# Mutating a minibinder against a Bradyrhizobium SDR family oxidoreductase

The target is an SDR family oxidoreductase from Bradyrhizobium.

Target sequence: MNELRERGANVYGADVTGEELIHADLSTASGNRDMVAHVLAVAGRLDILVLNAGCQFMAPLDQFPDAEWERLRGVMLDGPFFAVKAAWPTLTKSAGGRVVVTASVSSYGGALQKVAYTAAKHGVLGLVRVAALEGAIHGLTVNAVAPGWMDTGIMRGQLETQAALRGLSTDECIAAFRSWQPGNRFIEVREVAATVGFLASPSASGINGECVMVDLGATAR

Starting binder: MDEEELKRRLAGIIDSDDEDNEFIIEILASVAARNPDRPVLVPSESDDGRFHFFLFKDGKIYRYR

Structure prediction before any mutation:
Amino acid sequence: MNELRERGANVYGADVTGEELIHADLSTASGNRDMVAHVLAVAGRLDILVLNAGCQFMAPLDQFPDAEWERLRGVMLDGPFFAVKAAWPTLTKSAGGRVVVTASVSSYGGALQKVAYTAAKHGVLGLVRVAALEGAIHGLTVNAVAPGWMDTGIMRGQLETQAALRGLSTDECIAAFRSWQPGNRFIEVREVAATVGFLASPSASGINGECVMVDLGATAR
Amino acid sequence: MDEEELKRRLAGIIDSDDEDNEFIIEILASVAARNPDRPVLVPSESDDGRFHFFLFKDGKIYRYR
Repeated sequence: MNELRERGANVYGADVTGEELIHADLSTASGNRDMVAHVLAVAGRLDILVLNAGCQFMAPLDQFPDAEWERLRGVMLDGPFFAVKAAWPTLTKSAGGRVVVTASVSSYGGALQKVAYTAAKHGVLGLVRVAALEGAIHGLTVNAVAPGWMDTGIMRGQLETQAALRGLSTDECIAAFRSWQPGNRFIEVREVAATVGFLASPSASGINGECVMVDLGATAR
Repeated sequence: MDEEELKRRLAGIIDSDDEDNEFIIEILASVAARNPDRPVLVPSESDDGRFHFFLFKDGKIYRYR
């Protein structure tokens, strides 16, 4: 295959984006240190960190592959920890630094065949709480957002497996996902993003160590 | 900065040929609109298991993978 994209180039100007190949493994400590070092070289500081790592693998508990357990934990728990640790010096120097983590309704409950996802999403709330306590003296806030069912690639990637597990057609399974939320609809991406934006804003300075459910009240019952 | 205008610019810059980045676009737009002049970092993993991260600074997006 042609290797024309081994090194990206930054493109500069008003509203112009750049692309660069770094090849950092963000499930590791060194990958996150390299990421933050590069960000500091380009930007000089970092004020806001949004940890939106998510991936899914489903299998019965006694058949869950060890390698998938390690992979999901690495992406959704270890990576966020290493990112926060690597960025800590710059975030705590910021005038009102922010960390917002994408958790899940699976941070509070469980579901069949989702042992690694559920464990990692529960565990990341521990990170949020400790980072909130230790960062408070620096004016840093650390919070999470926990969405219910959204119509996303993660949901669609598990749709056939979920339908089979439930003995439903895919259309019936989509309806079941939707009906799990009071109000009988999916959570919209923009609803979660707006909550992340609020938690990252200066106006949210008094919210720290909290997990905001965006699930139309599904977990209120 | 207007959040809807920022979303339109981000959608024009982040190519859909690589990945479905709708959620990242919404997050960056929402955060950046409420935090003028504050660098924002969003690390992520695509569905194919590759890592990337987005940096927003001074109206520019940098994508690293």

Every structure here is computed rather than measured, as is every verdict on whether a mutation strengthens, weakens or preserves binding.

## R63V

Would R63V hurt the binder's grip on the target?

Result: No, predicted binding holds steady. Arg63, on the binder's third strand, only grazes the target from Thr17 to Glu20. Valine packs against target Tyr12 instead, with no evident benefit, so the starting binder remains the best design so far.

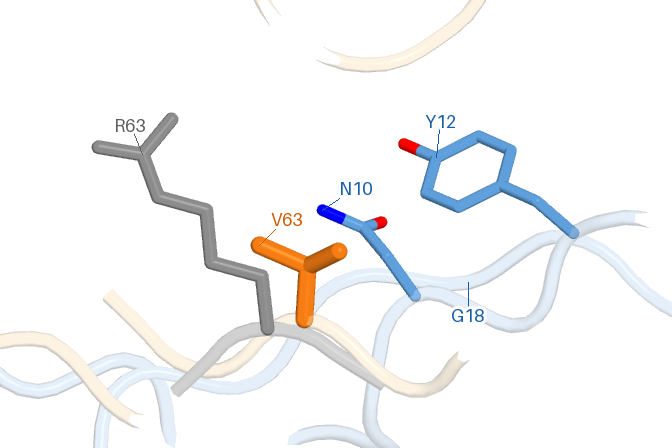
R63V near target Asn10, Tyr12 and Gly18, with the old side chain gray, the new one orange and target residues blue. Throughout, dashed lines are the polar contacts of just the one model drawn; a bond that most other predictions lack is treated as absent in the text.

## R63F

Could R63F boost affinity?

Result: No, predicted affinity stays level. The phenylalanine merely brushes target Ala9. Charged, branched and aromatic side chains all fare alike here, suggesting that the position contributes little. Arg63 stays.

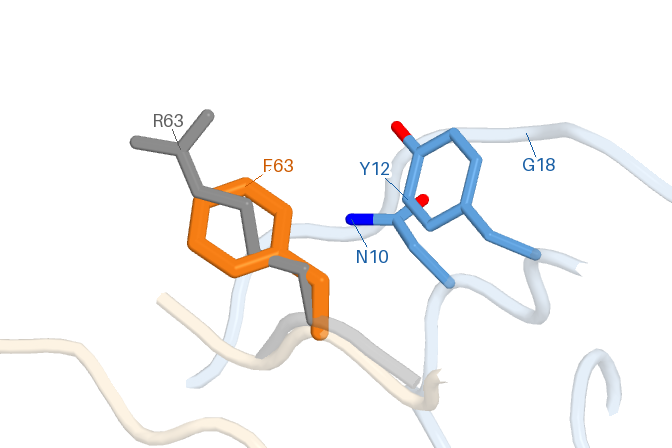
R63F beside target Asn10, Tyr12 and Gly18.

## I27K

Which way does I27K shift affinity?

Result: Neither way, by prediction. Ile27, on the binder's second helix, rests on target Val50, Asn52 and Ala193. Lysine gives up Val50, reaches Val196 and hydrogen-bonds to target Asn52 and Thr102. Finding polar partners may offset the cost of bringing in a charge. Ile27 stays.

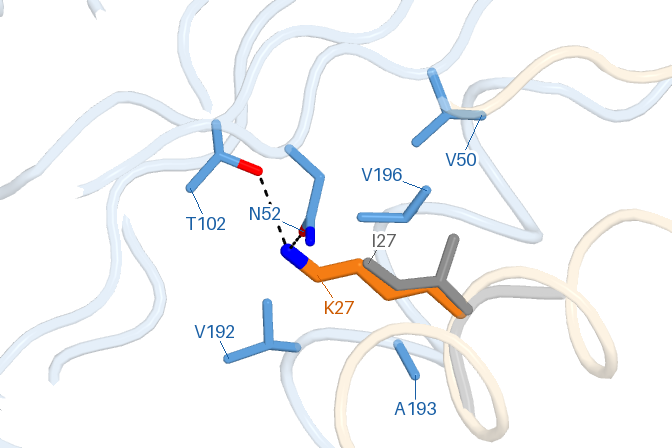
I27K among target Val50, Asn52, Thr102, Ala193 and Val196.

## S30N

Would S30N weaken binding?

Result: No, binding is expected to hold. Ser30, on the same helix, hydrogen-bonds to the backbone of target Ala193, while asparagine simply packs against that residue. The bond appears dispensable, but the mutation is not kept.

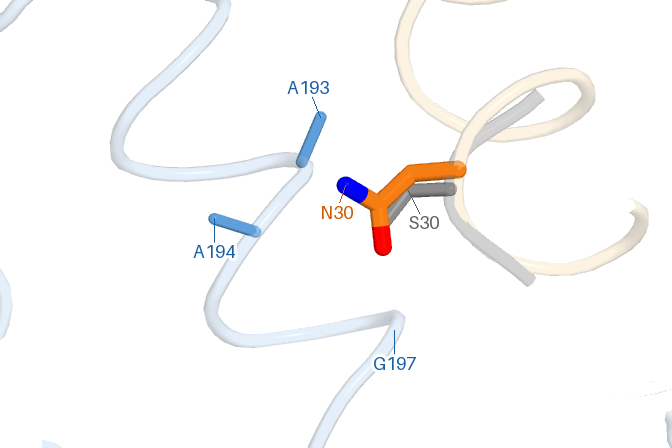
S30N beside target Ala193, Ala194 and Gly197.

## K60E

Could K60E tighten binding?

Result: No, modelled binding stays level. Lys60, on the binder's third strand, skims target Gly13, and glutamate lies against target Tyr12. Neither forms a salt bridge with the target, which may be why reversing the charge matters so little. Lys60 stays.

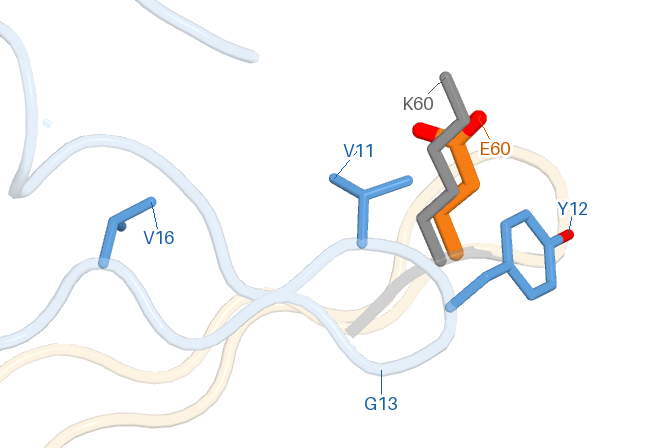
K60E near target Val11, Tyr12, Gly13 and Val16.

## Y64N

In which direction does Y64N move affinity?

Result: Neither; predicted affinity is unchanged. The third strand's Tyr64 packs against target Ile22 and His38, whereas the smaller asparagine hardly reaches Ile22. That aromatic packing seems not to be essential. Tyr64 stays.

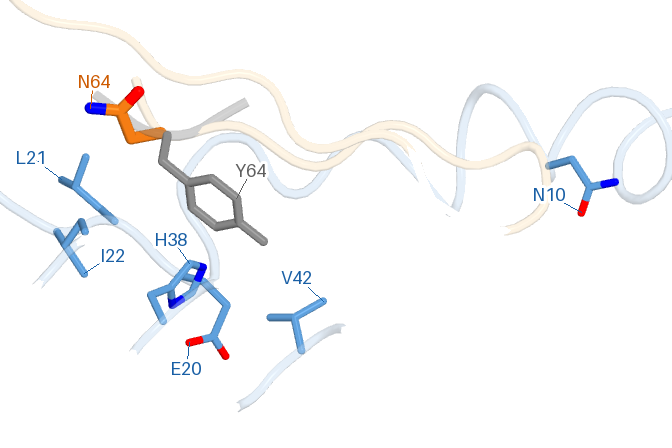
Y64N near target Glu20, Ile22, His38 and Val42.

## D47G

Would D47G loosen the binder's hold?

Result: No, the hold is predicted to stay similar. Asp47 sits in a binder loop with only a glancing contact to target Gly153, and glycine makes no lasting contact. There seems little to lose, and Asp47 stays.

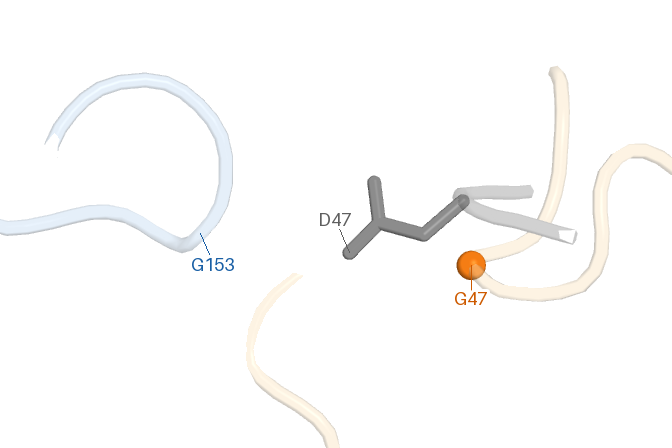
D47G near target Gly153.

## I61L

Could I61L strengthen binding?

Result: Yes, predicted binding improves. On the binder's third strand, Ile61 grazes target Val16 and Thr17, and leucine just as lightly grazes Ala9 and Asn10. These faint contacts do not explain the gain. I61L is carried forward into the best design so far.

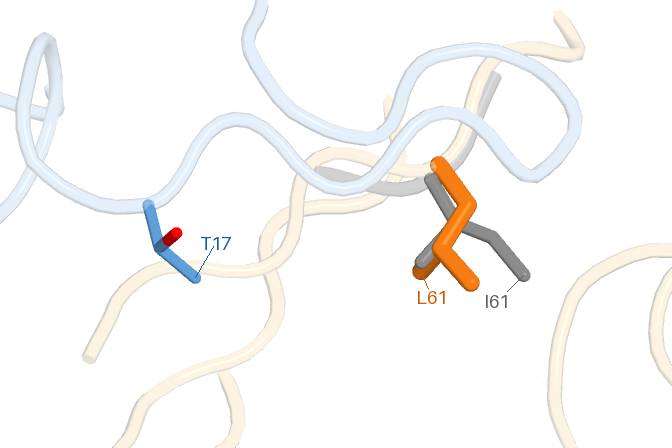
I61L near target Thr17.

## P43V and E45N

Which way do P43V and E45N together shift affinity?

Result: Upward; computed affinity rises. Both lie on the binder's first strand. Pro43 packs against target Met35, Leu49 and Leu51. Valine keeps Met35 and Leu51 and adds backbone hydrogen bonds with target Val50, Asn52 and Ala53. Glu45 has only fleeting contacts, while asparagine packs on target Ala53 and bonds to the backbone of Gly54. Between them, binder Ser44 gains a hydrogen bond to target Asn52.

Proline lacks a backbone NH, whereas valine has one and suits β-strands, so longer pairing with the target's strand is a plausible explanation. Neither mutation is tested alone, so they share the credit. Both join I61L in the best design so far.

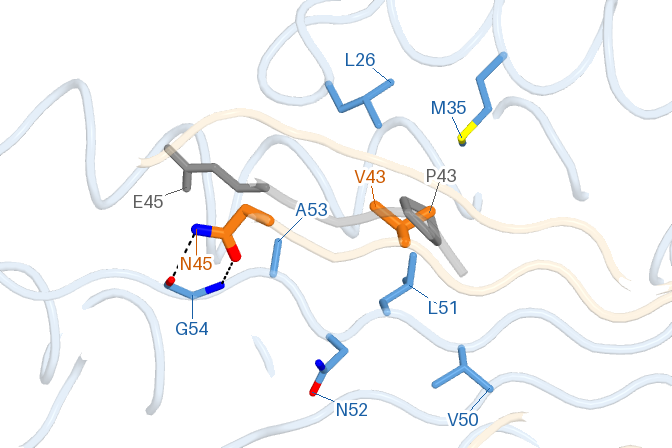
P43V and E45N along target Met35, Val50, Leu51, Asn52, Ala53 and Gly54.

## R9K and P39V

Would R9K with P39V hurt the binder's grip?

Result: No, the grip should hold, according to the prediction. On the binder's first helix, Arg9 touches target Ala14, a contact lysine loses. In the loop before the first strand, valine preserves Pro39's packing on target Ala43, Arg45 and Leu46 and its backbone bonds with Asp47 and Ile48. Neither mutation is kept.

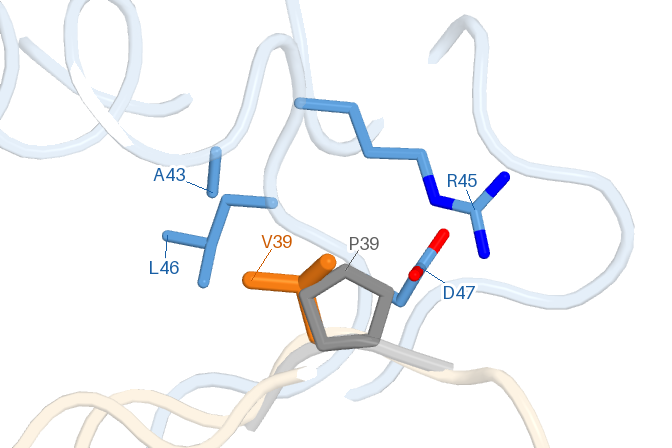
P39V beside target Ala43, Arg45, Leu46 and Asp47.

## R65Q

Could R65Q raise affinity?

Result: No, predicted affinity stays level. Arg65, the binder's last residue, pairs its backbone with target Ile22. Glutamine only brushes target Gly18 and Ile22, so this terminal bond looks expendable. Arg65 stays.

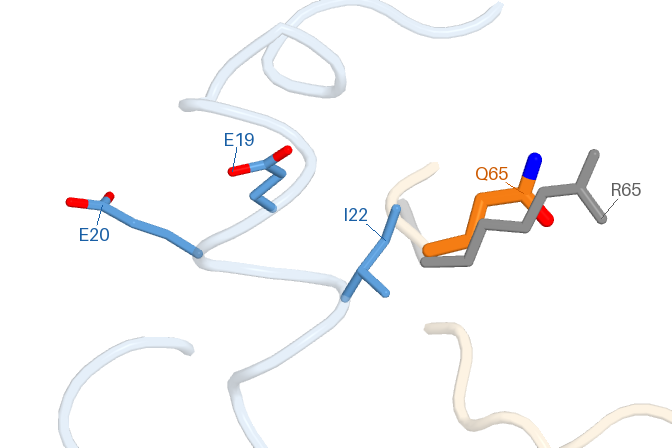
R65Q near target Glu19, Glu20 and Ile22.

## F23Y and P39V

Where do F23Y and P39V together take affinity?

Result: Neither up nor down, by prediction. On the binder's second helix, tyrosine keeps Phe23's packing on target Val189 and Val192 but loses Asn52. Binder Val39 again preserves the backbone pairing. The main hydrophobic contacts survive, which may explain the tie. Neither mutation is kept.

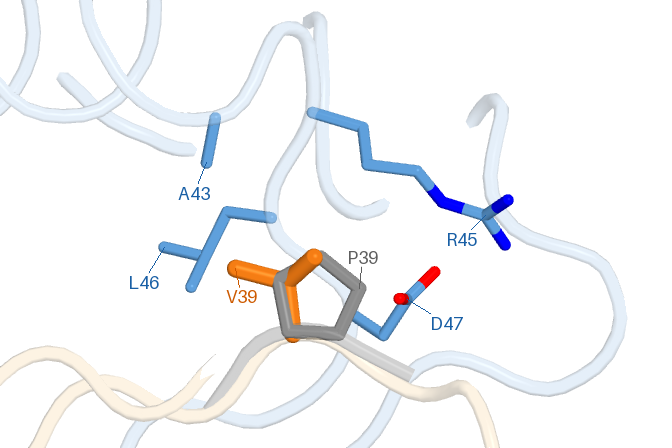
P39V with target Ala43, Arg45, Leu46 and Asp47.

## P39V

Would P39V alone weaken binding?

Result: No, binding is expected to hold steady. Valine largely reproduces proline's contacts and adds a hydrogen bond from its backbone to target Asp47, which also gains a salt bridge with binder Arg38. The backbone here already pairs well with proline in place, perhaps leaving little to gain. Pro39 stays.

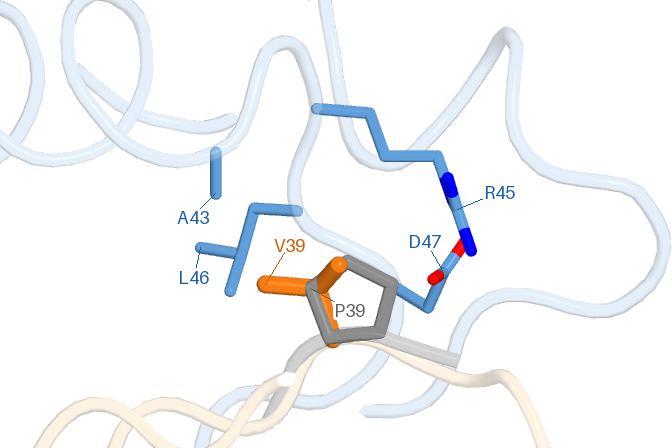
P39V against target Ala43, Arg45, Leu46 and Asp47.

## P39H and L55R

Could P39H with L55R boost affinity?

Result: No, predicted affinity falls sharply. Histidine keeps the backbone pairing and hydrogen-bonds to target Arg45, but loses proline's packing on Ala43 and Leu46. Leu55, on the binder's second strand, covers target Val39, Val42 and Ala43, whereas arginine finds no stable contact. The binder shifts, and its Tyr62 leaves target Val42.

A charge is a poor match for this nonpolar patch, but either mutation could be responsible. Both are dropped.

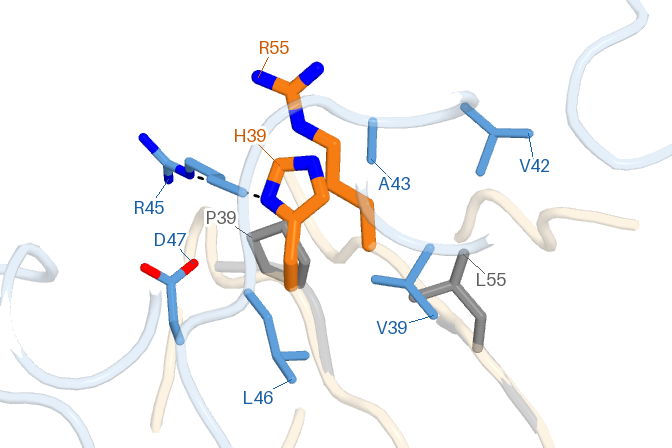
P39H and L55R near target Val39, Val42, Ala43, Arg45, Leu46 and Asp47.

## N35T

Which way does N35T move affinity?

Result: Neither way; modelled affinity is unchanged. Asn35, in the loop after the binder's second helix, packs on target Ile48 and hydrogen-bonds to the backbone of Ala200. Threonine keeps only the packing, which apparently suffices. Asn35 stays.

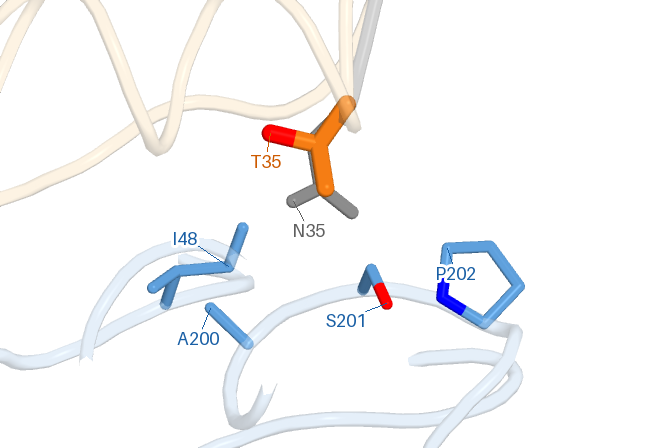
N35T beside target Ile48, Ala200, Ser201 and Pro202.

## F23L and L55I

Would F23L with L55I hurt binding?

Result: No, predicted binding holds. Binder Leu23 still covers target Val189 and Val192, though not Asn52, and binder Ile55 covers target Val39 and Val42, though not Ala43. Both patches seem to accept alternative hydrophobic shapes. Neither mutation is kept.

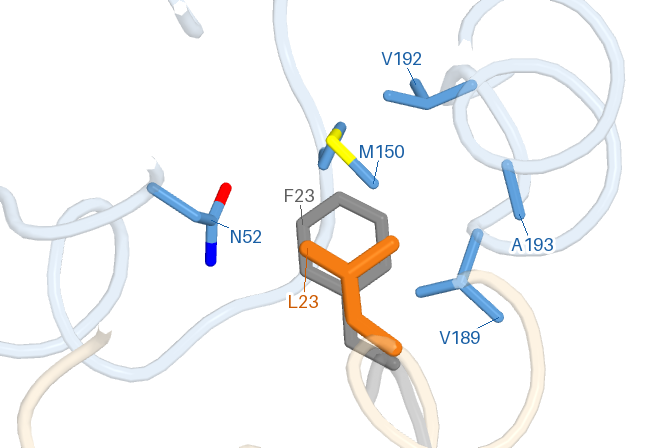
F23L among target Asn52, Met150, Val189, Val192 and Ala193.

## V31K

Could V31K improve the binder's grip?

Result: No, the predicted grip weakens greatly. Val31, on the binder's second helix, nestles against target Ile48, Val196 and Ala200. Lysine makes no lasting contact and the binder moves, its Ile27, Ser30 and Arg34 losing their respective contacts with target Val50, Ala193 and Gly197.

Unlike lysine at position 27, this one finds no polar partner, and the site probably cannot accommodate a long, charged side chain. Val31 stays.

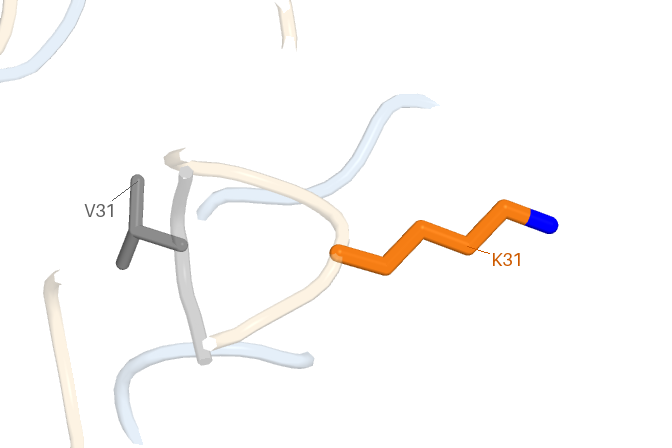
V31K with the old binder laid onto the new pose, with no target residue close enough to draw.

## F53H

In which direction does F53H shift affinity?

Result: Neither; predicted affinity stays about the same. Phe53, on the binder's second strand, packs against target Ile22 and Met35. Histidine keeps Met35 and trades Ile22 for Leu26, so a more polar ring seems acceptable. Phe53 stays.

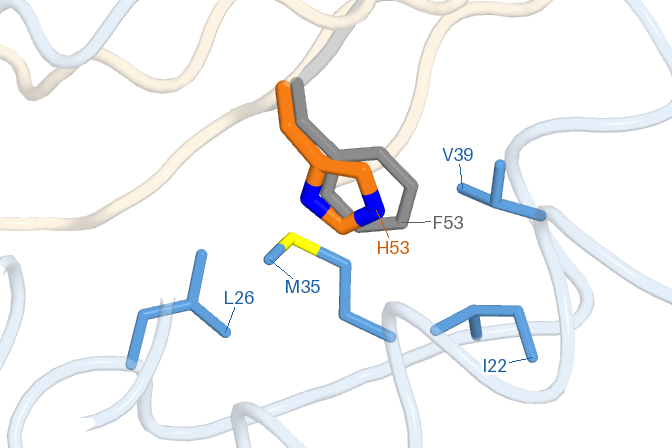
F53H among target Ile22, Leu26, Met35 and Val39.

## What this target wants

The best design overall carries P43V, E45N and I61L, and is predicted to bind better than the start, with a confidently modelled interface.

Final sequence: MDEEELKRRLAGIIDSDDEDNEFIIEILASVAARNPDRPVLVVSNSDDGRFHFFLFKDGKLYRYR

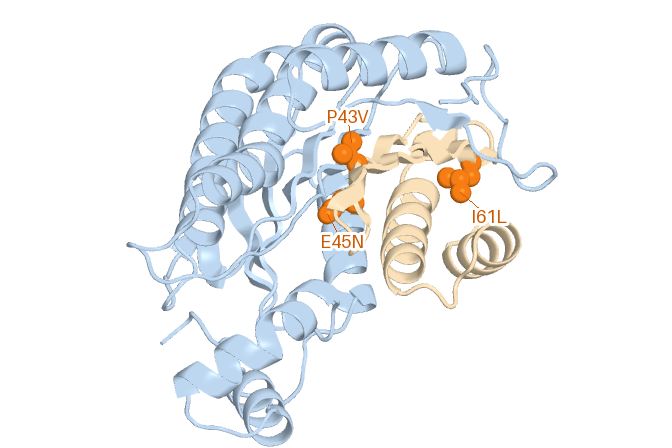
The whole final complex, with the target pale blue, the binder pale orange and the side chains that differ from the start as orange spheres.

The predictions favor a binder whose residues 39 to 45 run along target Asp47 to Gly54, pairing backbone to backbone for much of the way. Proline or valine serves at binder position 39, while Val43 with Asn45 extends the pairing. Binder Leu41, never mutated here, packs against target Met35, Val39, Leu46 and Leu49.

They also favor hydrophobic contacts on either side of that strand. On the binder's second helix, Val31 fits target Ile48, Val196 and Ala200, and phenylalanine, tyrosine or leucine at position 23 covers target Val189 and Val192. On its second strand, leucine or isoleucine at position 55 covers target Val39 and Val42. Leucine is preferred over isoleucine at binder position 61, for reasons the contacts leave unclear.

The changes to avoid are lysine at binder position 31 and the combination of His39 with Arg55, both of which put a charge where nonpolar packing had been. Lysine is tolerated at position 27, where it finds hydrogen-bond partners, and the substitutions tried at binder positions 47, 60 and 63 to 65 make little predicted difference.